The target is a PadR family transcriptional regulator from a Chloroflexota bacterium.

Target sequence: MIYHLVIYGEKMKNSGRPLSEQTYFILLSLQSASKHGYAIVRDVQSLSKGRVTLSVSTLYTTLKRLLDDGWIRLLDEVSEGPGKPRKVYEITNKGGNILIAEIQRLDTLVSAARLRGVEGLA

Starting nanobody sequence: QVQLQESGGGLVQPGGSLRLSCIASGRTLGLFVTGWFRQVPGKERTFVSGILNAGGNTYYVNSVKGRFTISRDRAKNTVYLQMNSLKPEDTAVYYCAAINIFTKKEYWGQGTQVTVSS

Structure prediction before any mutation:
């Protein structure tokens, strides 16, 4: 019974191409909540423990690529005051599946290292 | 650390509808496979429906296909089971379960009773 959910999780993994760390952390940030670009930058820096810092140029270039690939989409621009509306980004189901496949790929790499480290008397 | 809280069970006549909710706290469900199981007294707990929260992929046991719909709301950290055209054989305790896709750790709710009777 419980193994049925585990089997479904394992059957859901897909072969995928490696993501850059920038793309990985952007998708990881958006899977928890939709947000505007400044919030993405702050979240990526926090999630990566400072290793990934996105310039405005890099953020825009990456977000455009992710939009073009259909991994994220724009929600309505939201006006929170008298200024211009901010663009809000949301991960799509396609983007979510890409993120899950990358997590599964990384898990495979860690598992291989773990098996090597458990090597002993056989 | 994930706690799951089910609601929405009750007594309903055949052909009626119920909507079960499973609210998660502690962590977001985005990196979980979430689903519903049911148990009739004296029998093993059986799979009903599941969803991969990140990608939205859904799965159903054949006996509920077309009658039950699993869905989620990312903002509310909640998974739903819409149950339509209910039959007496759907009577069971329904459990929400979540499995972290990375750690494989399992979390279970307390169950909610669904009774379909005239």
């Amino acid at each position: 019974m419980i193994y049925h959910l585990v089997i479904y999780g394992e059957k859901m993994k897909n072969s995928g191409r490696p993501l850059s760390e920038q793309t990985y952390f952007i998708l990881l940030s958006l899977q928890s909540a939709s947000k505007h670009g400044y919030a993405i930058v702050r979240d990526v820096q926090s999630l990566s423990k400072g290793r990934v810092t996105l310039s405005v140029s890099t953020l825009y270039t990456t977000l455009k690529r992710l939009l073009d690939d259909g991994w994220i989409r724009l929600l309505d621009e939201v006006s929170e005051g008298p200024g211009k509306p901010r663009k809000v980004y949301e991960i799509t189901n396609k983007g979510g599946n890409i993120l899950i496949a990358e997590i599964q790929r990384l898990d495979t790499l860690v598992s291989a290292a773990r098996l090597r480290g458990v090597e002993g008397l056989a | 650390q994930v706690q799951l809280q089910e609601s929405g069970g009750g007594l309903v006549q055949p052909g009626g509808s119920l909507r079960l909710s499973c609210i998660a706290s502690g962590r977001t469900l985005g990196l979980f496979v979430t689903g519903w199981f049911r148990q009739v007294p004296g029998k093993e707990r059986t799979f009903v429906s599941g969803i991969l929260n990140a990608g939205g992929n859904t799965y159903y046991v054949n006996s509920v296909k077309g009658r039950f719909t699993i869905s989620r709301d990312r903002a509310k950290n909640t998974v739903y089971l819409q149950m339509n055209s209910l039959k007496p054989e759907d009577t069971a305790v329904y459990y929400c379960a979540a499995i972290n896709i990375f750690t494989k750790k399992e979390y279970w709710g307390q169950g909610t009773q669904v009774t379909v009777s005239s």

All structures and substitution effects below are inferred from computer predictions, not measured.

## Step 1: Positions 31, 55, 97 and 99

With Leu31 to Tyr, Gly55 to Ser, Ala97 to Leu and Ile99 to Phe, predicted affinity falls far below that of the template, the best design so far (here the starting nanobody; numbering is sequential along each chain). Binder Leu31 originally rests against target Gln31 and Ile103, and Gly55 grazes target Asn93, Gly96 and Asn97. All four replacements are larger, so crowding is plausible, but the variant has no reliable placement to check.

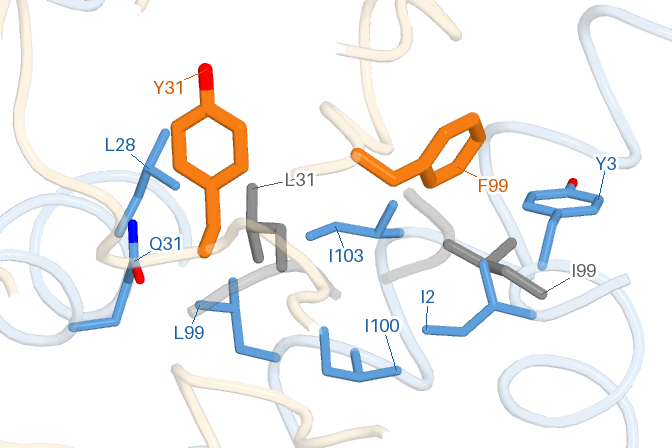
Leu31 to Tyr and Ile99 to Phe, with old side chains gray, new ones orange and target residues, including Ile2, Gln31 and Ile103, blue. Dashes in these pictures mark polar contacts in a single prediction; only those that persist from model to model count as bonds in the text.

## Step 2: Positions 34 and 99

With Thr34 to Leu and Ile99 to Ala, the modelled grip neither tightens nor loosens. Leu34 brushes target Ile2, while position 99 trades a faint touch on that residue for packing against target Tyr3. The binder seems to tolerate a small side chain at 99, but the template stays.

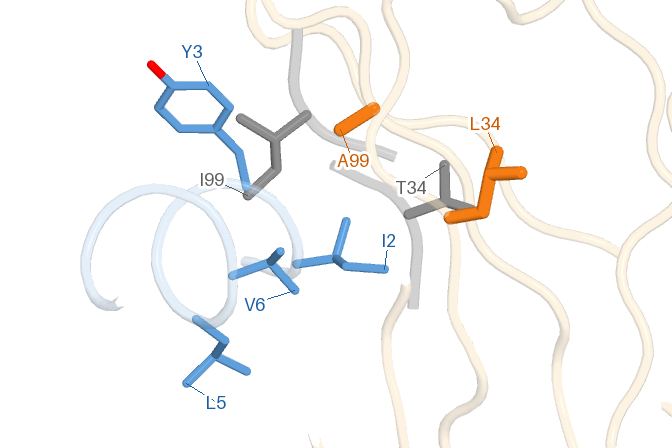
Ile99 to Ala and Thr34 to Leu beside target Ile2, Tyr3, Leu5 and Val6.

## Step 3: Positions 54, 57, 99 and 102

The variant carrying Ala54 to Thr, Asn57 to Gln, Ile99 to Val and Phe102 to Leu shows poorer predicted binding. Thr54 gains a hydrogen bond to target Gln31 but loses alanine's contact with target Ile100, while the other three keep their partners. The polar contact may not repay the lost hydrophobic one.

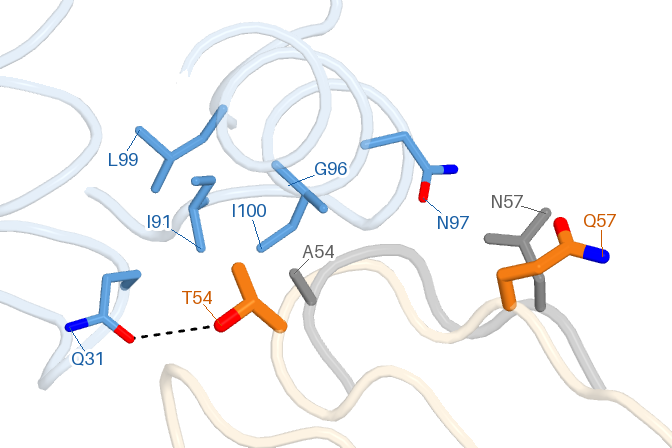
Ala54 to Thr and Asn57 to Gln near target Gln31, Gly96, Asn97 and Ile100.

## Step 4: Positions 52 and 59

Given Leu52 to Glu and Tyr59 to Met, affinity will probably decrease sharply. In the template, Leu52 lies against target Met12 and Tyr59 has no lasting contact. The variant finds no convincing binding mode, perhaps because a carboxylate is costly to bury beside methionine.

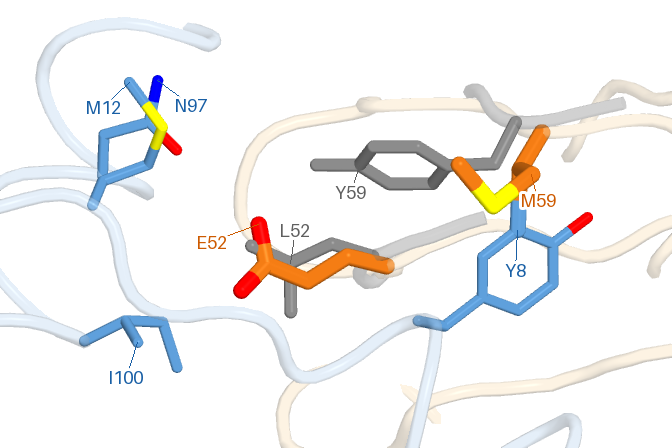
Leu52 to Glu and Tyr59 to Met with target Tyr8, Met12, Asn97 and Ile100.

## Step 5: Positions 30 and 52

The interface with Gly30 to His and Leu52 to Trp is likely far worse than the template's. Gly30 skims target Gln31 and Leu52 meets target Met12, and either spot may lack room for a ring. The variant's placement is too uncertain to say which.

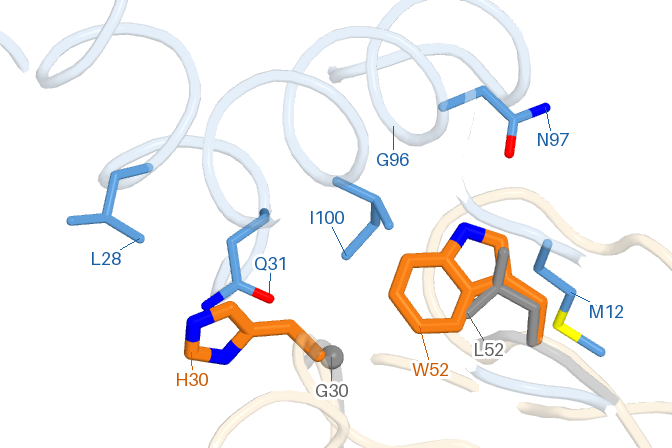
Leu52 to Trp and Gly30 to His, overlaid on the template's pose, near target Met12, Gln31 and Ile100.

## Step 6: Positions 28 and 55

For Thr28 to Gly with Gly55 to Ser, computed affinity falls steeply, and no dependable complex emerges. The first substitution removes the side chain that leans on target Ser32. The second adds one close to the target helix around Gly96 and restricts the binder's backbone, so either could be responsible.

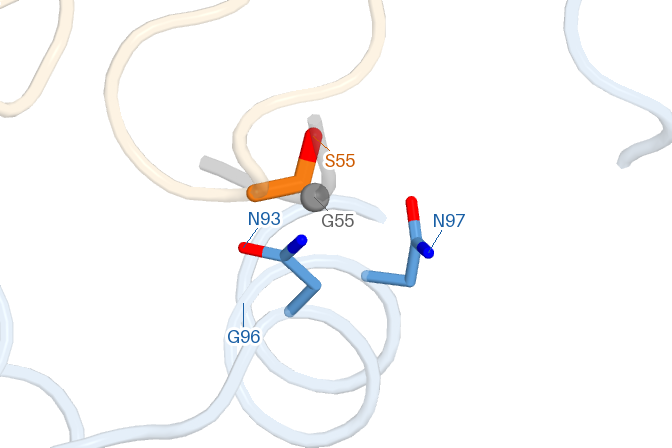
Gly55 to Ser facing target Asn93, Gly96 and Asn97.

## Step 7: Positions 31 and 52

With Leu31 to Tyr and Leu52 to Ile, the predicted grip loosens greatly. The two leucines cover target Gln31, Ile103 and Met12, but their replacements cannot be placed with confidence. Tyr31 also appears in step 1, which suggests, without isolating it, that its large ring fits poorly.

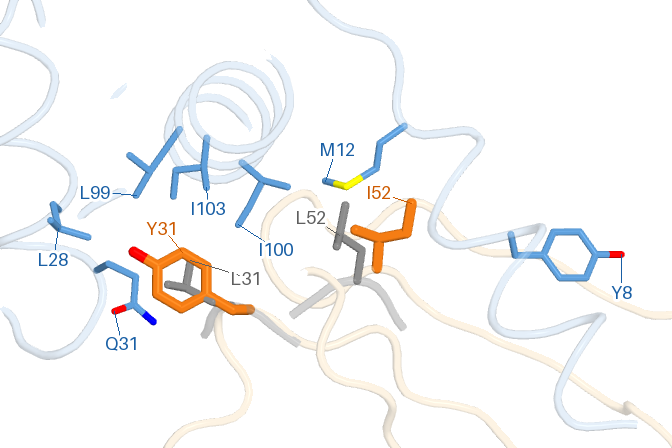
Leu31 to Tyr and Leu52 to Ile among target Met12, Leu28, Gln31 and Ile103.

## Step 8: Positions 52, 54, 59 and 99

The variant with Leu52 to Ile, Ala54 to Leu, Tyr59 to Val and Ile99 to Val shows better predicted binding. Where Ala54 meets target Gly96 and Ile100, Leu54 spans Gln31, Gly96 and Leu99. Val59 brings a previously idle position onto target Val6, Gly9 and Glu10, Val99 settles on target Ile2 and Tyr3, and position 52 switches from target Met12 to Ile7.

Broader nonpolar packing probably explains the gain, although binder Leu31 trades target Ile103 for Leu28. All four substitutions enter the template.

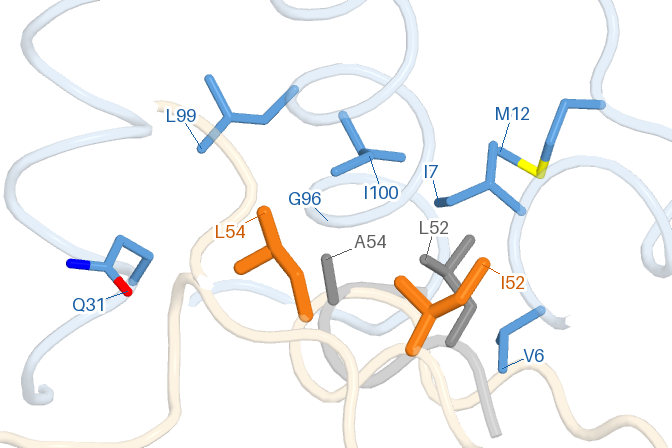
Ala54 to Leu and Leu52 to Ile with target Ile7, Met12, Gln31, Gly96 and Leu99.

## Step 9: Positions 52, 55, 59 and 97

After Ile52 to Val, Gly55 to Pro, Val59 to Asp and Ala97 to Ser, affinity is expected to decrease sharply. There is no trustworthy pose to inspect. Asp59 would put a negative charge where valine touches target Glu10, proline could distort the loop at 55, and Val52 has less reach toward target Ile7.

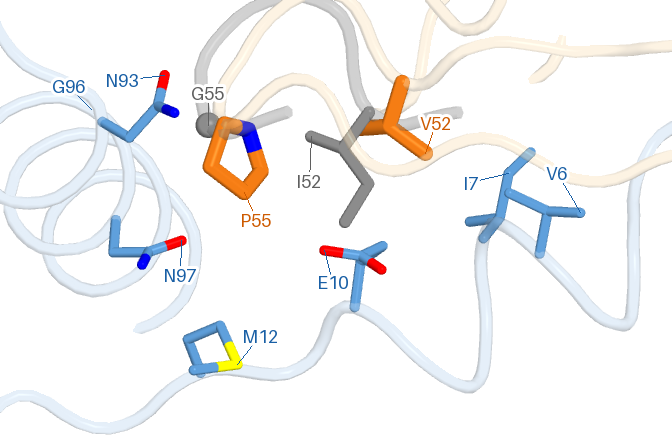
Gly55 to Pro and Ile52 to Val near target Ile7, Met12, Asn93 and Asn97.

## Step 10: Positions 53 and 100

The interface with Asn53 to Phe and Asn100 to His is likely better than the template's. Neither position holds a steady target contact before or after, so direct contacts do not explain this. Elsewhere, binder Val33, Ile52 and Leu54 gain target Tyr3, Met12 and Ile91 respectively, while binder Glu106 leaves target Ile2, possibly reflecting reshaped loops. Both substitutions are carried forward.

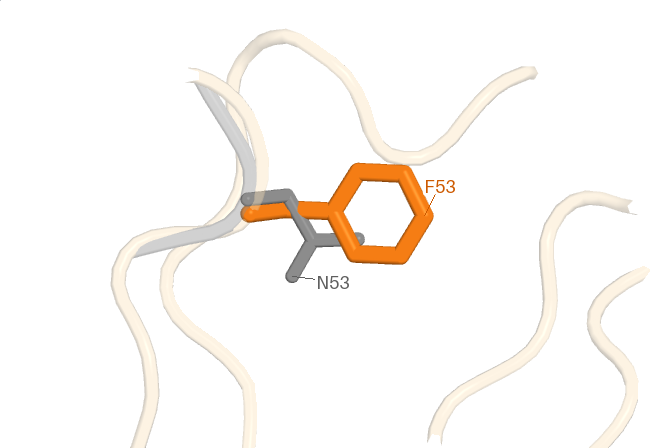
Asn53 to Phe, with no target residue near enough to draw.

## Step 11: Positions 55 and 58

For Gly55 to Leu with Thr58 to His, predicted affinity drops far below the template's. Both positions go from glancing to definite contact: Leu55 covers target Asn93, Gly96, Asn97 and Ile100, and His58 makes a backbone hydrogen bond to target Glu10. However, binder Phe47, Ile52 and Leu54 lose target Val6, Met12 and Ile91 respectively. Filling the space at 55 may push better contacts apart.

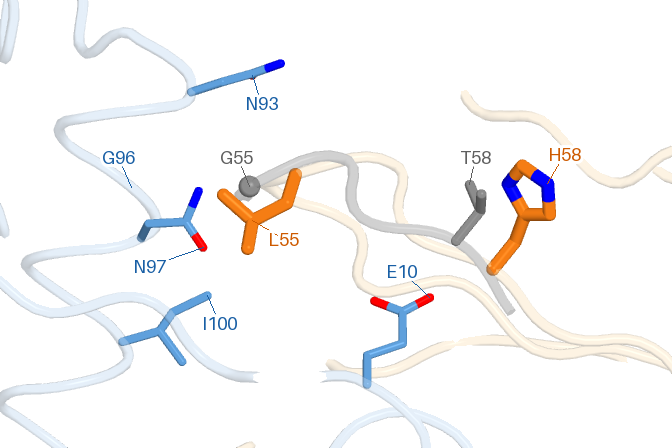
Gly55 to Leu and Thr58 to His beside target Glu10, Asn93, Gly96, Asn97 and Ile100.

## Step 12: Positions 35 and 104

With Gly35 to Val and Lys104 to Arg, the modelled grip loosens. Arg104 stays on target Tyr3 but loses lysine's salt bridge to target Asp107, so keeping a charge need not keep its pairing. Val35 sits more firmly than glycine on target Ile2, yet packing on target Tyr3, Val6 and Met12 is lost elsewhere. Either substitution could contribute.

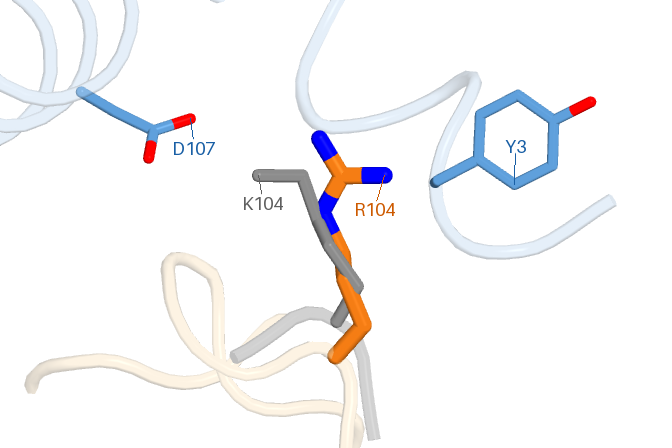
Lys104 to Arg with target Tyr3 and Asp107.

## Step 13: Positions 30, 51, 54 and 102

The variant with Gly30 to Leu, Ile51 to Phe, Leu54 to Pro and Phe102 to Trp shows much poorer predicted binding and cannot be placed reliably. Of the four old residues, only Leu54 is well engaged, touching target Gln31, Ile91, Gly96 and Ile100. That makes proline a natural suspect, although the other three all add bulk.

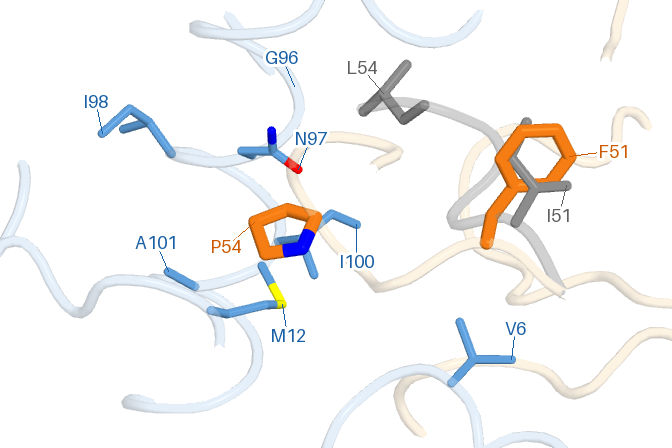
Leu54 to Pro and Ile51 to Phe, overlaid on the template's pose, near target Val6, Met12, Gly96 and Ile100.

## Step 14: Positions 30 and 57

Given Gly30 to Asp and Asn57 to Arg, affinity will probably decrease. Asp30 adds a hydrogen bond to target Gln31. Arg57 exchanges asparagine's hydrogen bonds to target Glu10 and Asn97 for backbone-mediated ones with Lys11 and Asn97. Meanwhile, binder Phe47, Leu54 and Val59 lose target Val6, Ile91 and Gly9 respectively, which may outweigh the new bonds.

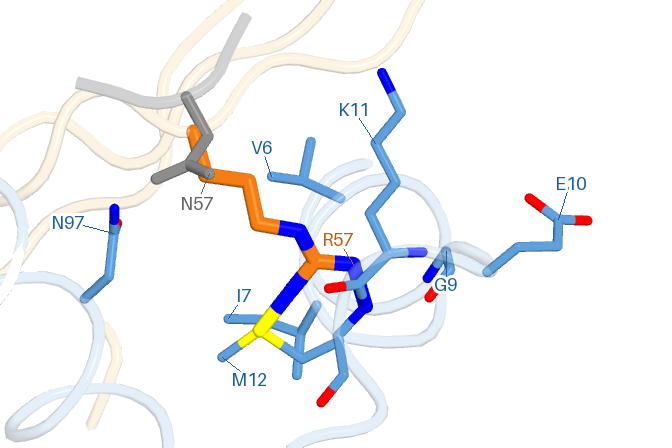
Asn57 to Arg near target Glu10, Lys11, Met12 and Asn97.

## Step 15: Positions 59 and 102

The interface with Val59 to Tyr and Phe102 to Leu is likely better than the template's. Leu102 nestles against target Ile103 and Asp107, which phenylalanine only brushes, and position 59 leaves target Val6, Gly9 and Glu10 for Tyr8. The whole binder shifts, bringing its Leu31, Val33 and Arg45 onto target Ile103, Leu5 and Met1 respectively.

Both substitutions join the template. Tyr59 is idle in the starting design and Leu102 belongs to the poorer variant of step 3, so their value may depend on the surrounding residues.

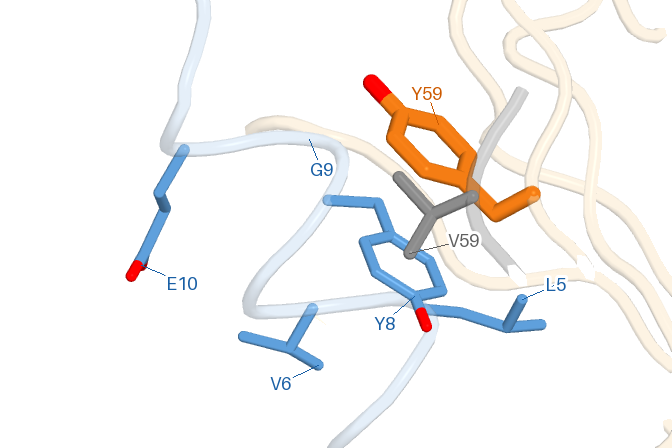
Val59 to Tyr beside target Leu5, Val6, Tyr8, Gly9 and Glu10.

## Step 16: Positions 54 and 57

For Leu54 to Tyr with Asn57 to Asp, computed affinity falls by a wide margin. Tyr54 keeps target Gln31 and Ile100 and adds Leu99, but gives up Ile91 and Gly96. Binder Leu31 also loses target Gln31, suggesting that the ring displaces nearby residues. Asp57 retains the hydrogen bond to target Asn97, though its charge could be unwelcome near target Glu10.

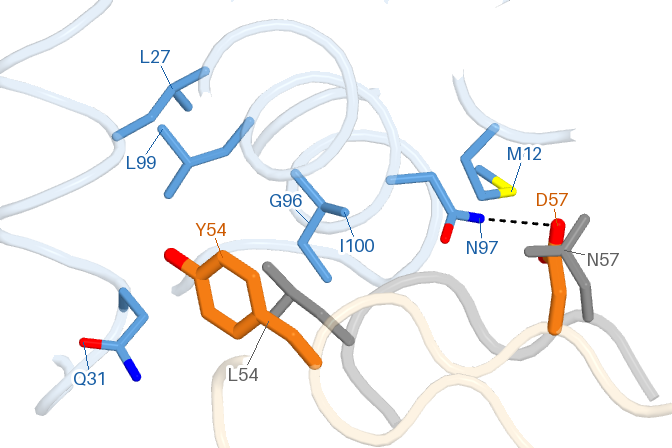
Leu54 to Tyr and Asn57 to Asp with target Gln31, Gly96, Asn97, Leu99 and Ile100.

## Step 17: Positions 28, 52, 54 and 102

With Thr28 to Pro, Ile52 to Leu, Leu54 to Ala and Leu102 to Phe, the predicted grip loosens drastically. Pro28 loses target Ser32, Leu52 loses target Met12, and Ala54 no longer reaches target Gln31 or Ile91. Phe102 keeps target Ile103 but swaps Asp107 for Gln104. Thinner packing at several sites is the probable cause.

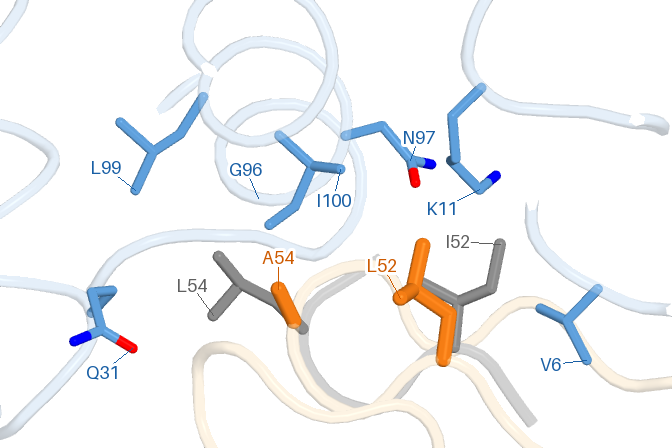
Leu54 to Ala and Ile52 to Leu near target Gln31, Gly96, Asn97 and Ile100.

## Step 18: Positions 31 and 104

The variant with Leu31 to Lys and Lys104 to Asp shows far poorer predicted binding, with no credible bound arrangement. In the template, Leu31 contacts target Gln31 and Ile103, while Lys104 now lies on target Val6 and forms a salt bridge with Glu10. Charging a hydrophobic contact and reversing a paired charge could each be damaging.

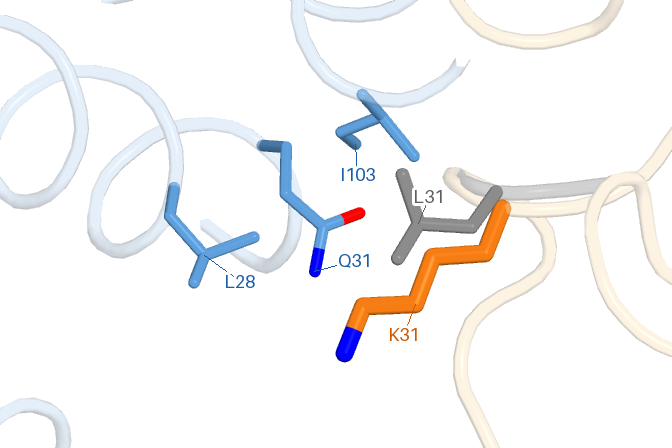
Leu31 to Lys, overlaid on the template's pose, with target Leu28, Gln31 and Ile103.

## What the predictions favor

The best design is the one from step 15, predicted to bind far better than the start. It carries Leu52 to Ile, Asn53 to Phe, Ala54 to Leu, Ile99 to Val, Asn100 to His and Phe102 to Leu, with position 59 back at tyrosine.

Final sequence: QVQLQESGGGLVQPGGSLRLSCIASGRTLGLFVTGWFRQVPGKERTFVSGIIFLGGNTYYVNSVKGRFTISRDRAKNTVYLQMNSLKPEDTAVYYCAAVHILTKKEYWGQGTQVTVSS

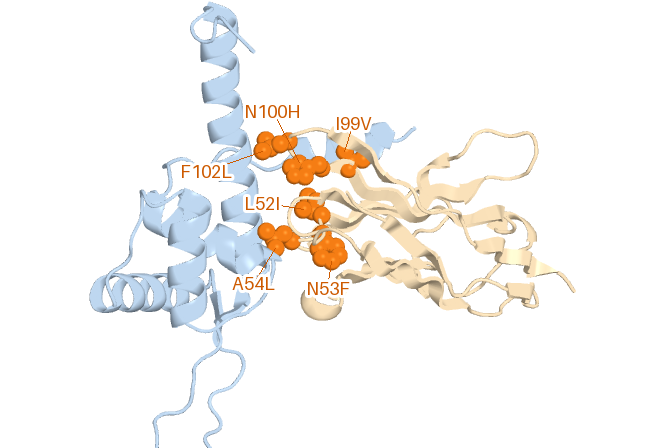
The whole final complex, with the target pale blue, the binder pale orange and side chains that differ from the start as orange spheres.

The confidently modelled final interface favors medium-sized aliphatic side chains on two target surfaces. On one, binder Leu54 fits among target Gln31, Ile91, Gly96 and Ile100, while binder Leu31, Ile101 and Leu102 gather around target Ile103. On the other, the target's N-terminal stretch, binder Ile52 meets Met12 and binder Val99 meets Ile2 and Leu5. The binder's aromatic Phe37, Phe47, Tyr59 and Trp108 cover more of that stretch, from Met1 to Tyr8.

The favored polar contacts are a salt bridge from binder Lys104 to target Glu10, and hydrogen bonds from binder Asn57 to target Asn97 and from binder Arg72 and Arg74 to target Asn93. Binder Phe53 and His100 seem to help indirectly and are best kept together.

Every step combines substitutions, so single-position rules remain inferences. Still, the predictions favor keeping the binder's Thr28, Gly30 and especially Gly55. They argue against tyrosine or lysine at 31, glutamate or tryptophan at 52, aspartate or arginine at 104, and exchanging Leu54 for a small, aromatic or proline residue. Above all, they tend to disfavor new contacts that come at the expense of the existing hydrophobic packing.